The binder covers a largely helical surface of a bacterial DUF433 domain-containing protein, together with the loops that border it. This surface mixes aromatic and aliphatic side chains with charged ones and stretches of exposed backbone.

The target sequence is: MSTERFQPTEHPHVDKILGASGIWQAVIKGTYVRVWALVGCHKRGMDEWEILRGFPTITAAQLCDALSYYNDHKDEIEAFIEKNERAYDGLLNEEQEVKT

The starting design, a helical minibinder of 81 residues, is: SLRLQLEMFVRQMLMDYQEKDKEIPKKLKKALRFLSSDKPIDFKKIKEILDELSELAGDDEDKKETLKQMYELNKKLAKEQ

Predicted complex (target, then binder):
């Protein structure tokens, strides 16, 4: 990834990455793993061990830092989670995909 | 669980298409609908979904690496049956 599309945050393991739409997202430094995805897993009942097994590119320290970032930036992260849930709900209402 | 991990990967891909203002592939929609349901899943179904996601990921190295690790985990779980 280009360093021009990364910006550090106050959390040492969390960077912001610029997406194609011009929207910055929090990610685990050096990875494609988004903080909102990790938080989403945690909110759905996965413990730390389960999450780390599914994201083998990240460490326990990185996961803890992502959760800490969430606690400092709840509105930001929850907005991405909500946006993803609404996109999912929209897909469920598409009849042509369900009938095949 | 691997099912939830796979669902979250699919949700990340969904957001990538939305960020690029691209039409979401039917296979991605189908995978997400299945993974979010109460329908049971086995290692064969997981592999089928992984194969479809790999096709969609193309040459994206970060996605390919994540998928590779999920393939390896699915193989380990299949051996434990």
């Amino acid at each position: 990834m280009s360093t021009e599309r990364f910006q550090p945050t106050e959390h040492p393991h969390v960077d912001k990455i610029l997406g194609a739409s011009g929207i910055w997202q929090a990610v685990i430094k050096g990875t494609y793993v988004r903080v909102w995805a990790l938080v989403g897993c945690h909110k759905r009942g996965m413990d730390e061990w389960e999450i780390l097994r599914g994201f083998p590119t990240i460490t326990a320290a990185q996961l803890c830092d992502a959760l800490s970032y969430y606690n400092d930036h709840k509105d930001e992260i929850e907005a991405f989670i909500e946006k993803n849930e609404r996109a999912y709900d929209g897909l469920l209402n598409e009849e042509q995909e369900v009938k095949t | 669980s691997l099912r939830l991990q796979l669902e979250m990967f699919v949700r990340q891909m969904l957001m990538d298409y939305q960020e690029k203002d691209k039409e979401i592939p039917k296979k991605l929609k189908k995978a997400l609908r299945f993974l979010s349901s109460d329908k049971p899943i086995d290692f064969k179904k997981i592999k089928e979904i992984l194969d479809e996601l790999s096709e969609l990921a193309g040459d994206d190295e970060d996605k390919k690496e994540t998928l590779k690790q999920m393939y390896e985990l699915n193989k380990k779980l299949a051996k434990e049956q």

Binder helix 1 runs across target residues W36, F55 and N84. Helix 2 meets the target helix bearing Y88 and L91, and helix 4 reaches the target loops at Y32 and T57. All structures here are predicted, and every effect on binding is computed from them rather than measured. Each candidate carries substitutions in the working design, the best binder so far, and is compared with it.

The first candidate, Q18F in helix 1, leaves the modelled interaction about as strong as before. Phenylalanine rests against target A87 just as glutamine does, so the ring finds no additional partner. Elsewhere, binder S36 loses its hydrogen bond to target Y88. The starting design is retained.

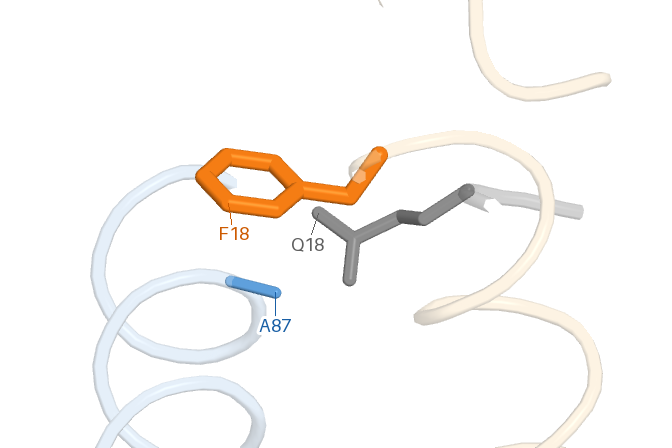
Q18F beside target A87, with the old side chain in gray, the new one in orange and the target in blue, as in all the close-ups. In every panel, a dashed line is a polar contact in that particular model; the text counts only contacts that most of the models share.

L4F, near the start of helix 1, is neither favored nor disfavored by the calculation. Leucine lies against target M46, and phenylalanine reaches C41 as well. The added nonpolar contact brings no evident benefit, and leucine stays.

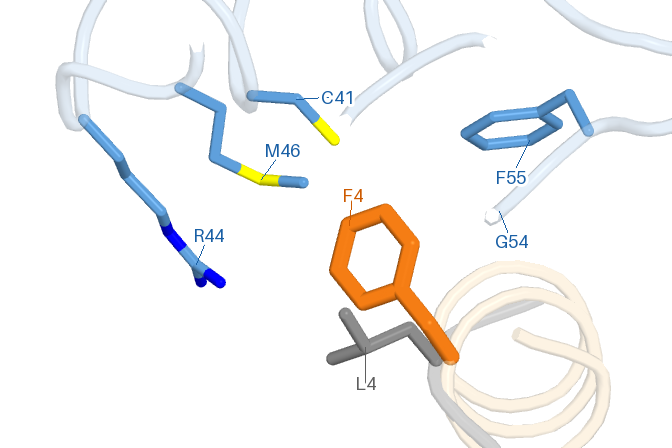
L4F with target C41, R44, M46, G54 and F55, the old binder superimposed on the new pose.

With M8Y and Q18K together, the modelled interaction gets much stronger. Methionine 8 sits among target A37, C41 and F55; tyrosine keeps these neighbors, adds W36 and hydrogen-bonds to R44. Lysine 18 simply inherits the contact with target A87. Nearby, binder S1 forms a backbone hydrogen bond with target R53, and L4 settles against target G54 and F55. Better filling of an aromatic-lined site is a plausible explanation, although this pair alone cannot apportion credit. Both substitutions enter the working design.

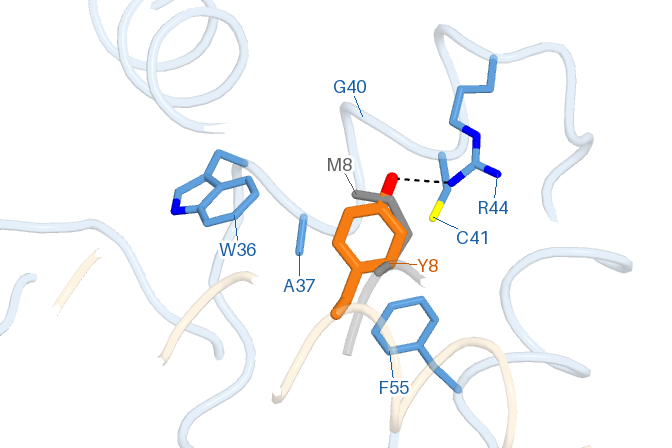
M8Y among target W36, A37, G40, C41, R44 and F55.

The calculation favors E7K, a charge reversal in helix 1. In the working design the glutamate only grazes target R44, whereas lysine lies along target Y88 and hydrogen-bonds to it. Its long aliphatic stem and terminal amine are suited to a tyrosine's ring and hydroxyl. Binder Q12 also gains a hydrogen bond to target W36, and binder E19 and R33 form salt bridges with target K83 and E94, respectively, so the benefit may be distributed. E7K is carried forward.

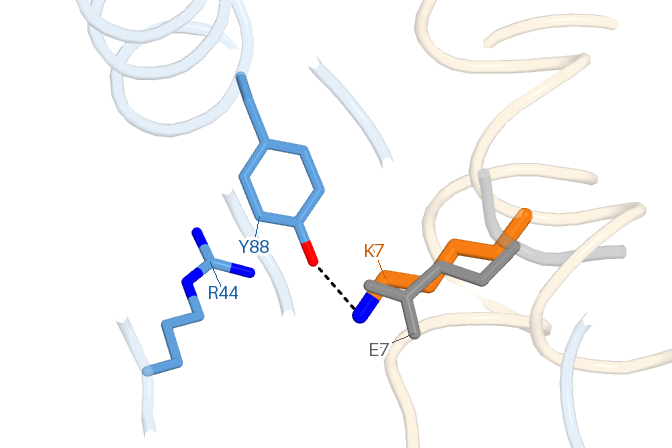
E7K with target R44 and Y88.

L2P makes no appreciable difference to predicted binding. Leucine touches target P56, while proline has no stable partner; farther away, binder L32 gains contact with target L91. Proline is often tolerated in the first turn of a helix, which may apply here. The substitution is not adopted.

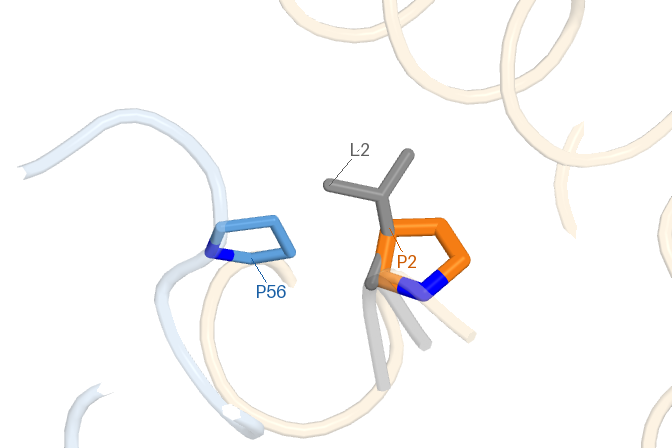
L2P beside target P56.

K18Q restores the original glutamine, and the modelled interaction holds steady. Either residue leans on target A87, and the loss of contacts from binder Q5 to target P56 and binder R33 to target L91 has little consequence. Because lysine is dispensable in this background, M8Y is the likely source of the earlier large gain. The working design keeps K18.

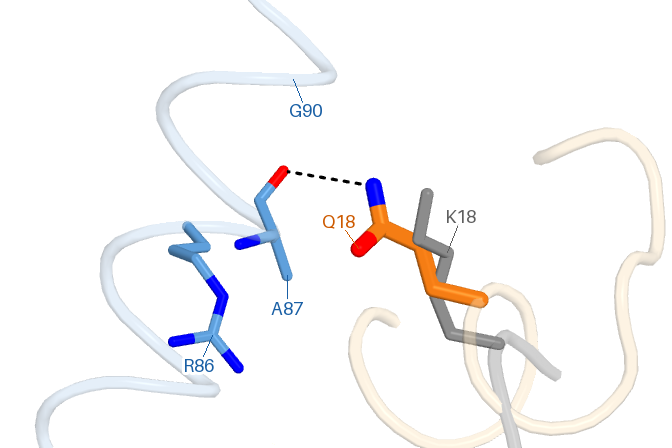
K18Q with target R86, A87 and G90.

The pair R11M and R33S is strongly disfavored by the calculation. In the working design, R11 on helix 1 hydrogen-bonds to target N84 and lies against Y88, while R33 on helix 2 bonds to the backbone of target L91 and forms salt bridges with E94 and E95. Neither replacement can reproduce an arginine's polar interactions. However, the candidate yields no reliable binding arrangement, so its contacts cannot be read or the loss assigned to either position. Both arginines remain.

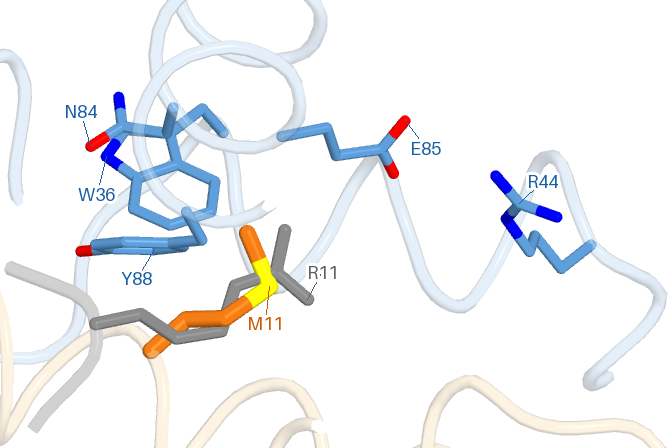
R11M with target W36, R44, N84, E85 and Y88.

The modelled interaction gets weaker with E19N, toward the end of helix 1. Glutamate touches target S21 and pairs with K83, but the shorter, neutral asparagine holds no lasting contact. The binder also shifts, with L2 leaving target P56 and L4 leaving target M46 and G54. Glutamate may help to hold this end of the helix in register, and it is kept.

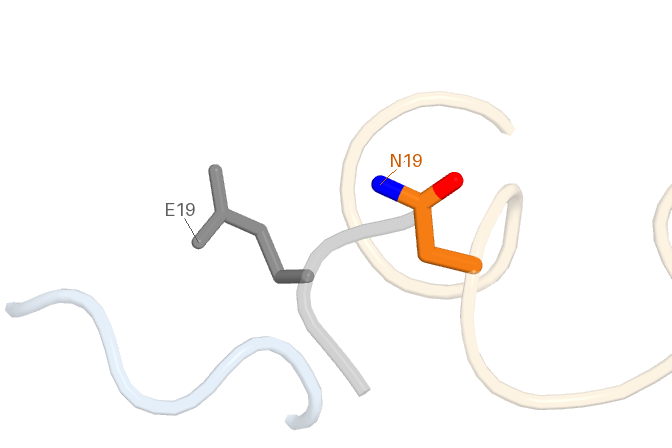
E19N, with the old binder superimposed on the new pose and no target residue near enough to draw.

Combining Q5A in helix 1 with L73Y in helix 4 is disfavored by the calculation. Alanine preserves the backbone hydrogen bond to target G54 and the contact with F55, but gives up glutamine's contacts with P56 and T57, including a hydrogen bond to T57. Tyrosine 73 meets target P56, as leucine does. Binder Q12 meanwhile exchanges its bond to target W36 for bonds with Y32. A looser grip on the loop could explain the decline, but the substitutions are not separated, and neither is kept.

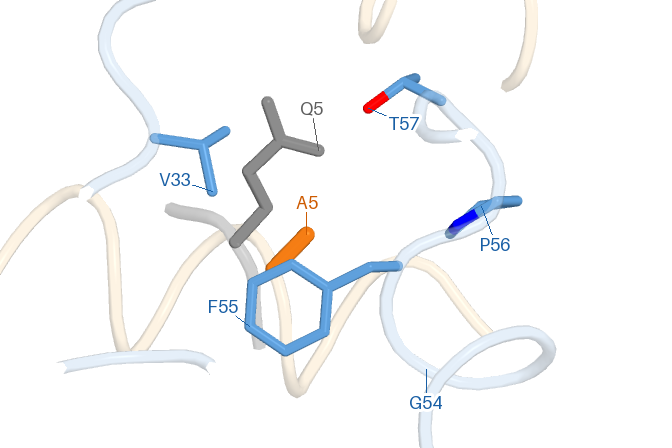
Q5A with target V33, G54, F55, P56 and T57.

When E19D is paired with S36G, the modelled interaction gets far weaker. Aspartate retains the charge yet loses the contacts with target S21 and K83, and glycine in helix 2 loses serine's hydrogen bond to target Y88. The binder shifts much as it does with E19N. Since both replacements at position 19 are shorter than glutamate, reach may matter there, although S36G could contribute to this loss. The working design stands.

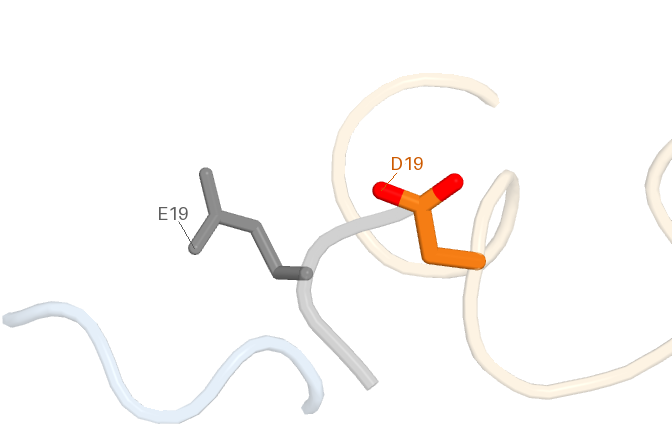
E19D, with the old binder overlaid on the new pose and no target residue within drawing range.

L73Q alone is heavily disfavored by the calculation. Leucine rests against the nonpolar ring of target P56, whereas glutamine finds no stable contact. The disturbance extends to helix 1, where L2 loses target P56 and both L4 and Q5 lose their interactions with target G54. A hydrophobic residue at position 73 therefore seems to help seat both helices on this loop, and leucine is retained.

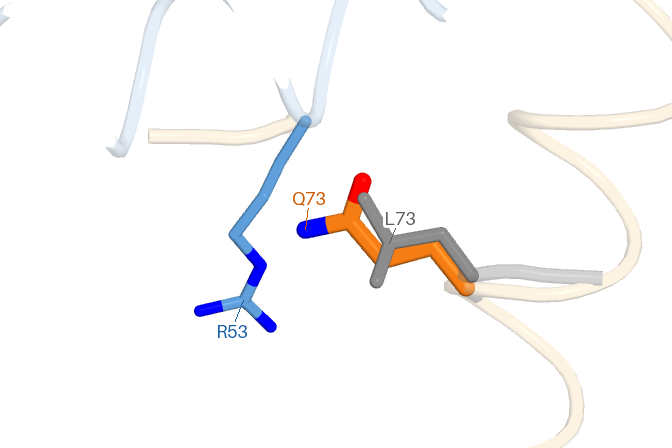
L73Q and target R53, with the old binder superimposed on the new pose.

L4N with L73N also makes the modelled interaction much weaker. Asparagine 4 keeps target M46 but loses leucine's contacts with G54 and F55, and asparagine 73 leaves target P56 and merely brushes R53. The binder moves, breaking the backbone bond between its Q5 and target G54. Small polar amides appear poorly matched to this nonpolar patch, though the result with L73Q suggests that position 73 could account for the loss by itself. Neither is adopted.

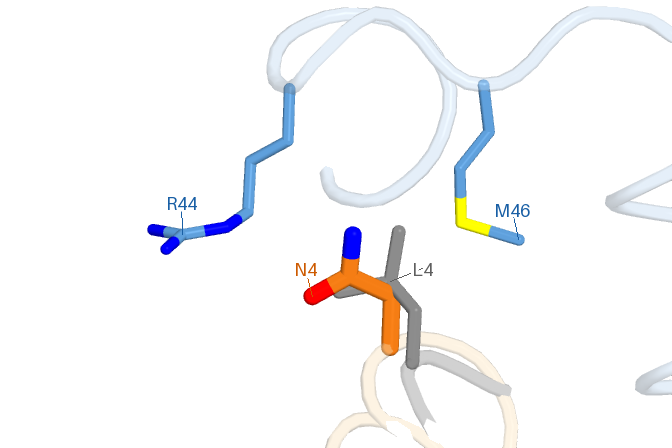
L4N with target R44 and M46, the old binder overlaid on the new pose.

E65R, in helix 4, is favored by the calculation. Glutamate lies against target Y32, while arginine hydrogen-bonds to the backbone of target G30, a natural role for a long side chain ending in hydrogen-bond donors. Binder F9 and Q12 now engage target Y32, as the bonds from Q12 to target W36, E19 to target K83 and D62 to target R5 disappear. A similar rearrangement accompanies the disfavored Q5A and L73Y pair, so it is unlikely to be the whole explanation. E65R joins the working design.

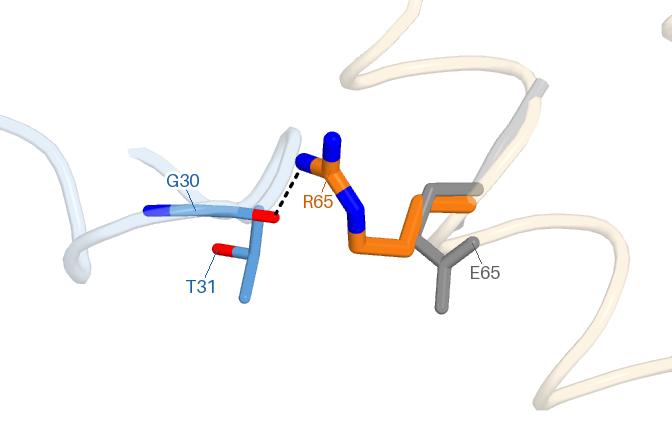
E65R with target G30 and T31, the old binder superimposed on the new pose.

L2P is tried again in this background, and the modelled interaction gets weaker. Leucine's contact with target P56 gives way to a glancing approach to G54 and P56. Farther along helix 1, D16 loses contact with target Y32, and E19 with target G19 and A20. The contacts do not show why the same substitution now carries a cost, but its effect evidently depends on context. Leucine stays.

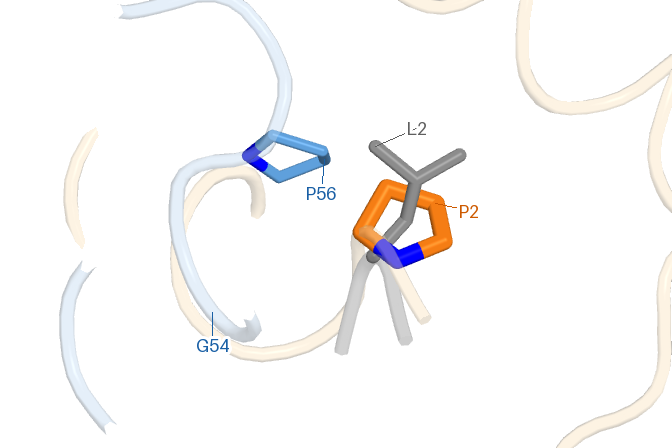
L2P with target G54 and P56.

On its own, S36G leaves predicted binding essentially unchanged. Serine hydrogen-bonds to target Y88 and touches L92, while glycine scarcely reaches Y88. Binder K7 also loses its bond to Y88, perhaps offset by new contacts such as binder L14 against that ring. This points toward E19D as the more damaging member of the earlier pair, although the backgrounds differ. Serine is kept.

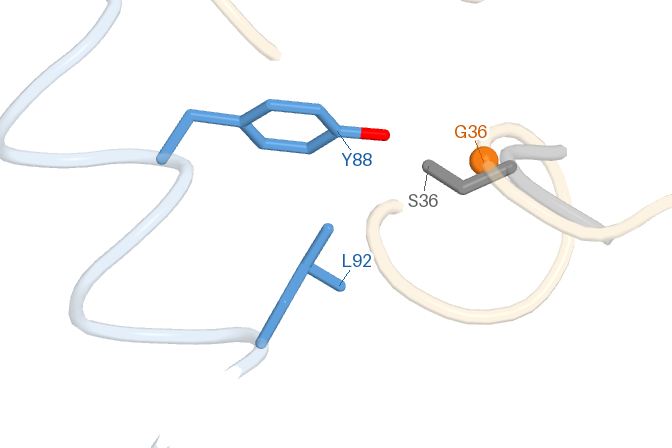
S36G with target Y88 and L92.

The calculation is indifferent to R33Y. Arginine forms a salt bridge with target E95; tyrosine instead lies against L91, L92 and E95 and hydrogen-bonds to the L91 backbone. Broader packing and a hydrogen bond apparently compensate for the lost charge pair, and the working design retains arginine.

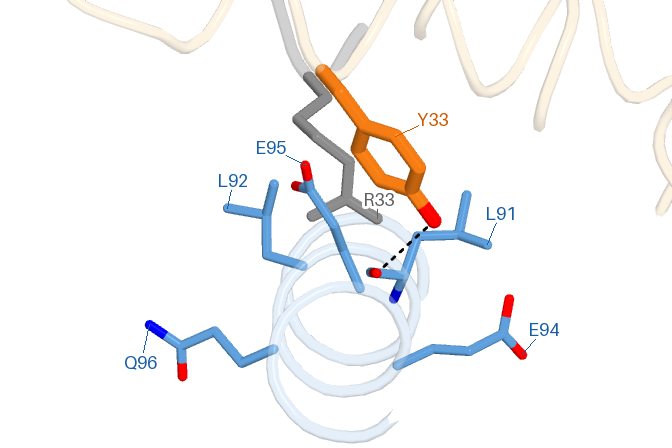
R33Y with target L91, L92, E94, E95 and Q96.

K76M, in helix 4, is disfavored by the calculation. Neither residue makes a persistent contact with the target, yet binder Q12 loses its hydrogen bonds to target Y32 and R34 and returns to W36. The effect seems indirect, and the contacts do not reveal its route. Lysine remains.

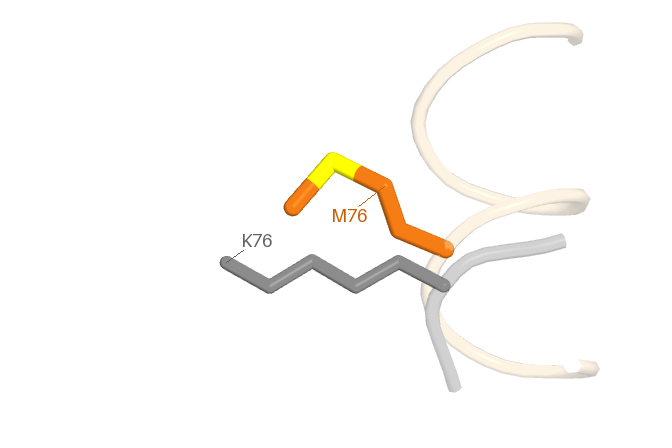
K76M, with no target residue close enough to draw.

With T66I, also in helix 4, the modelled interaction gets much weaker. Threonine hydrogen-bonds to the backbone of target Y32, whereas isoleucine can only rest against that residue. Binder Q12 again loses its bonds to target Y32 and R34. Both side chains are beta-branched, so the missing hydroxyl, perhaps with the added bulk, is the likely cause. Threonine is retained.

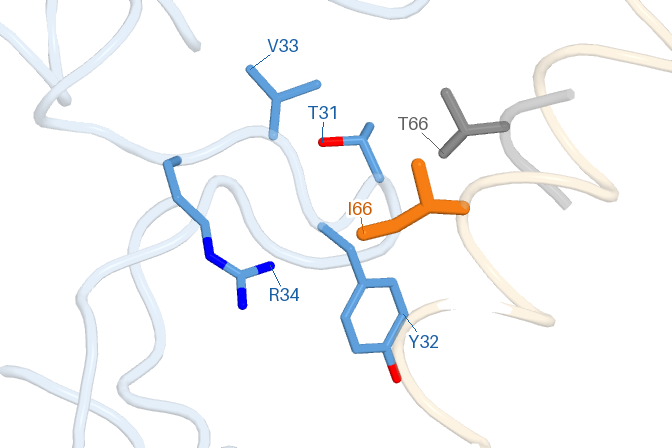
T66I with target T31, Y32, V33 and R34.

K20W together with R33L is sharply disfavored by the calculation. Lysine 20, on helix 1, only skims target A20, and arginine 33 pairs with target E95. No dependable complex is predicted once both are replaced. The bulky tryptophan or the loss of a polar group at position 33 could be responsible, but the two cannot be distinguished, and both are set aside.

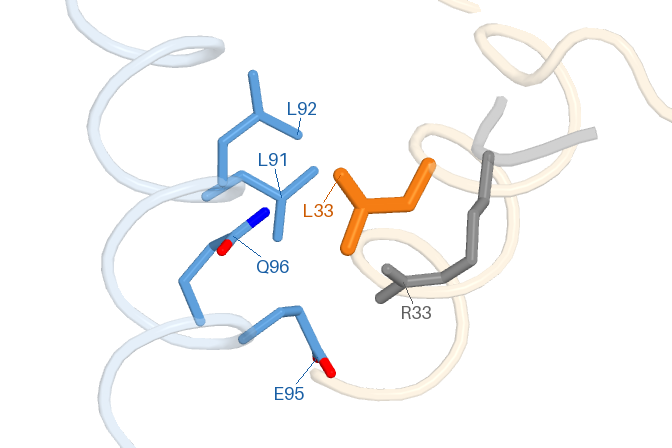
R33L with target L91, L92, E95 and Q96.

The best design overall thus carries E7K, M8Y, Q18K and E65R. Its interface is confidently predicted, and its modelled interaction is much stronger than that of the starting design.

Its sequence is: SLRLQLKYFVRQMLMDYKEKDKEIPKKLKKALRFLSSDKPIDFKKIKEILDELSELAGDDEDKKRTLKQMYELNKKLAKEQ

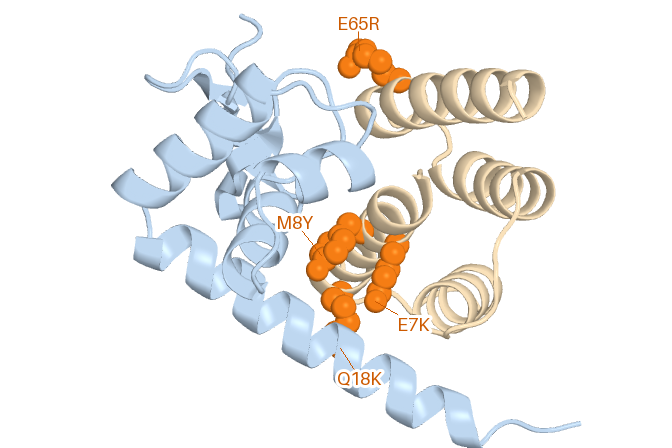
The final complex, with the target in pale blue, the binder in pale orange and side chains that differ from the start as orange spheres.

On this target, the predictions favor a binder that combines nonpolar packing with hydrogen bonds to the exposed loops. Binder position 8 is best served by tyrosine, among target W36, A37, C41 and F55. Position 73 needs a hydrophobic side chain against target P56, supported by the binder's leucines at 2 and 4. Along the target's G30 to R34 loop, the preferred residues are hydrogen-bond donors, threonine at binder position 66 and arginine at 65, accompanied by Q12. Lysine is favored over glutamate at binder position 7, beside target Y88, and glutamate over shorter residues at 19, near target S21.

Binder Q5 and R11 are well connected and prudent to keep, though neither is tested alone. Binder positions 18 and 36 are more permissive, and 33 accepts arginine or tyrosine. The calculations argue against polar amides at 73, shortening the side chain at 19 and replacing the hydroxyl at 66 with hydrocarbon. They also give little reason to enlarge residues 4 or 18 merely to add nonpolar surface.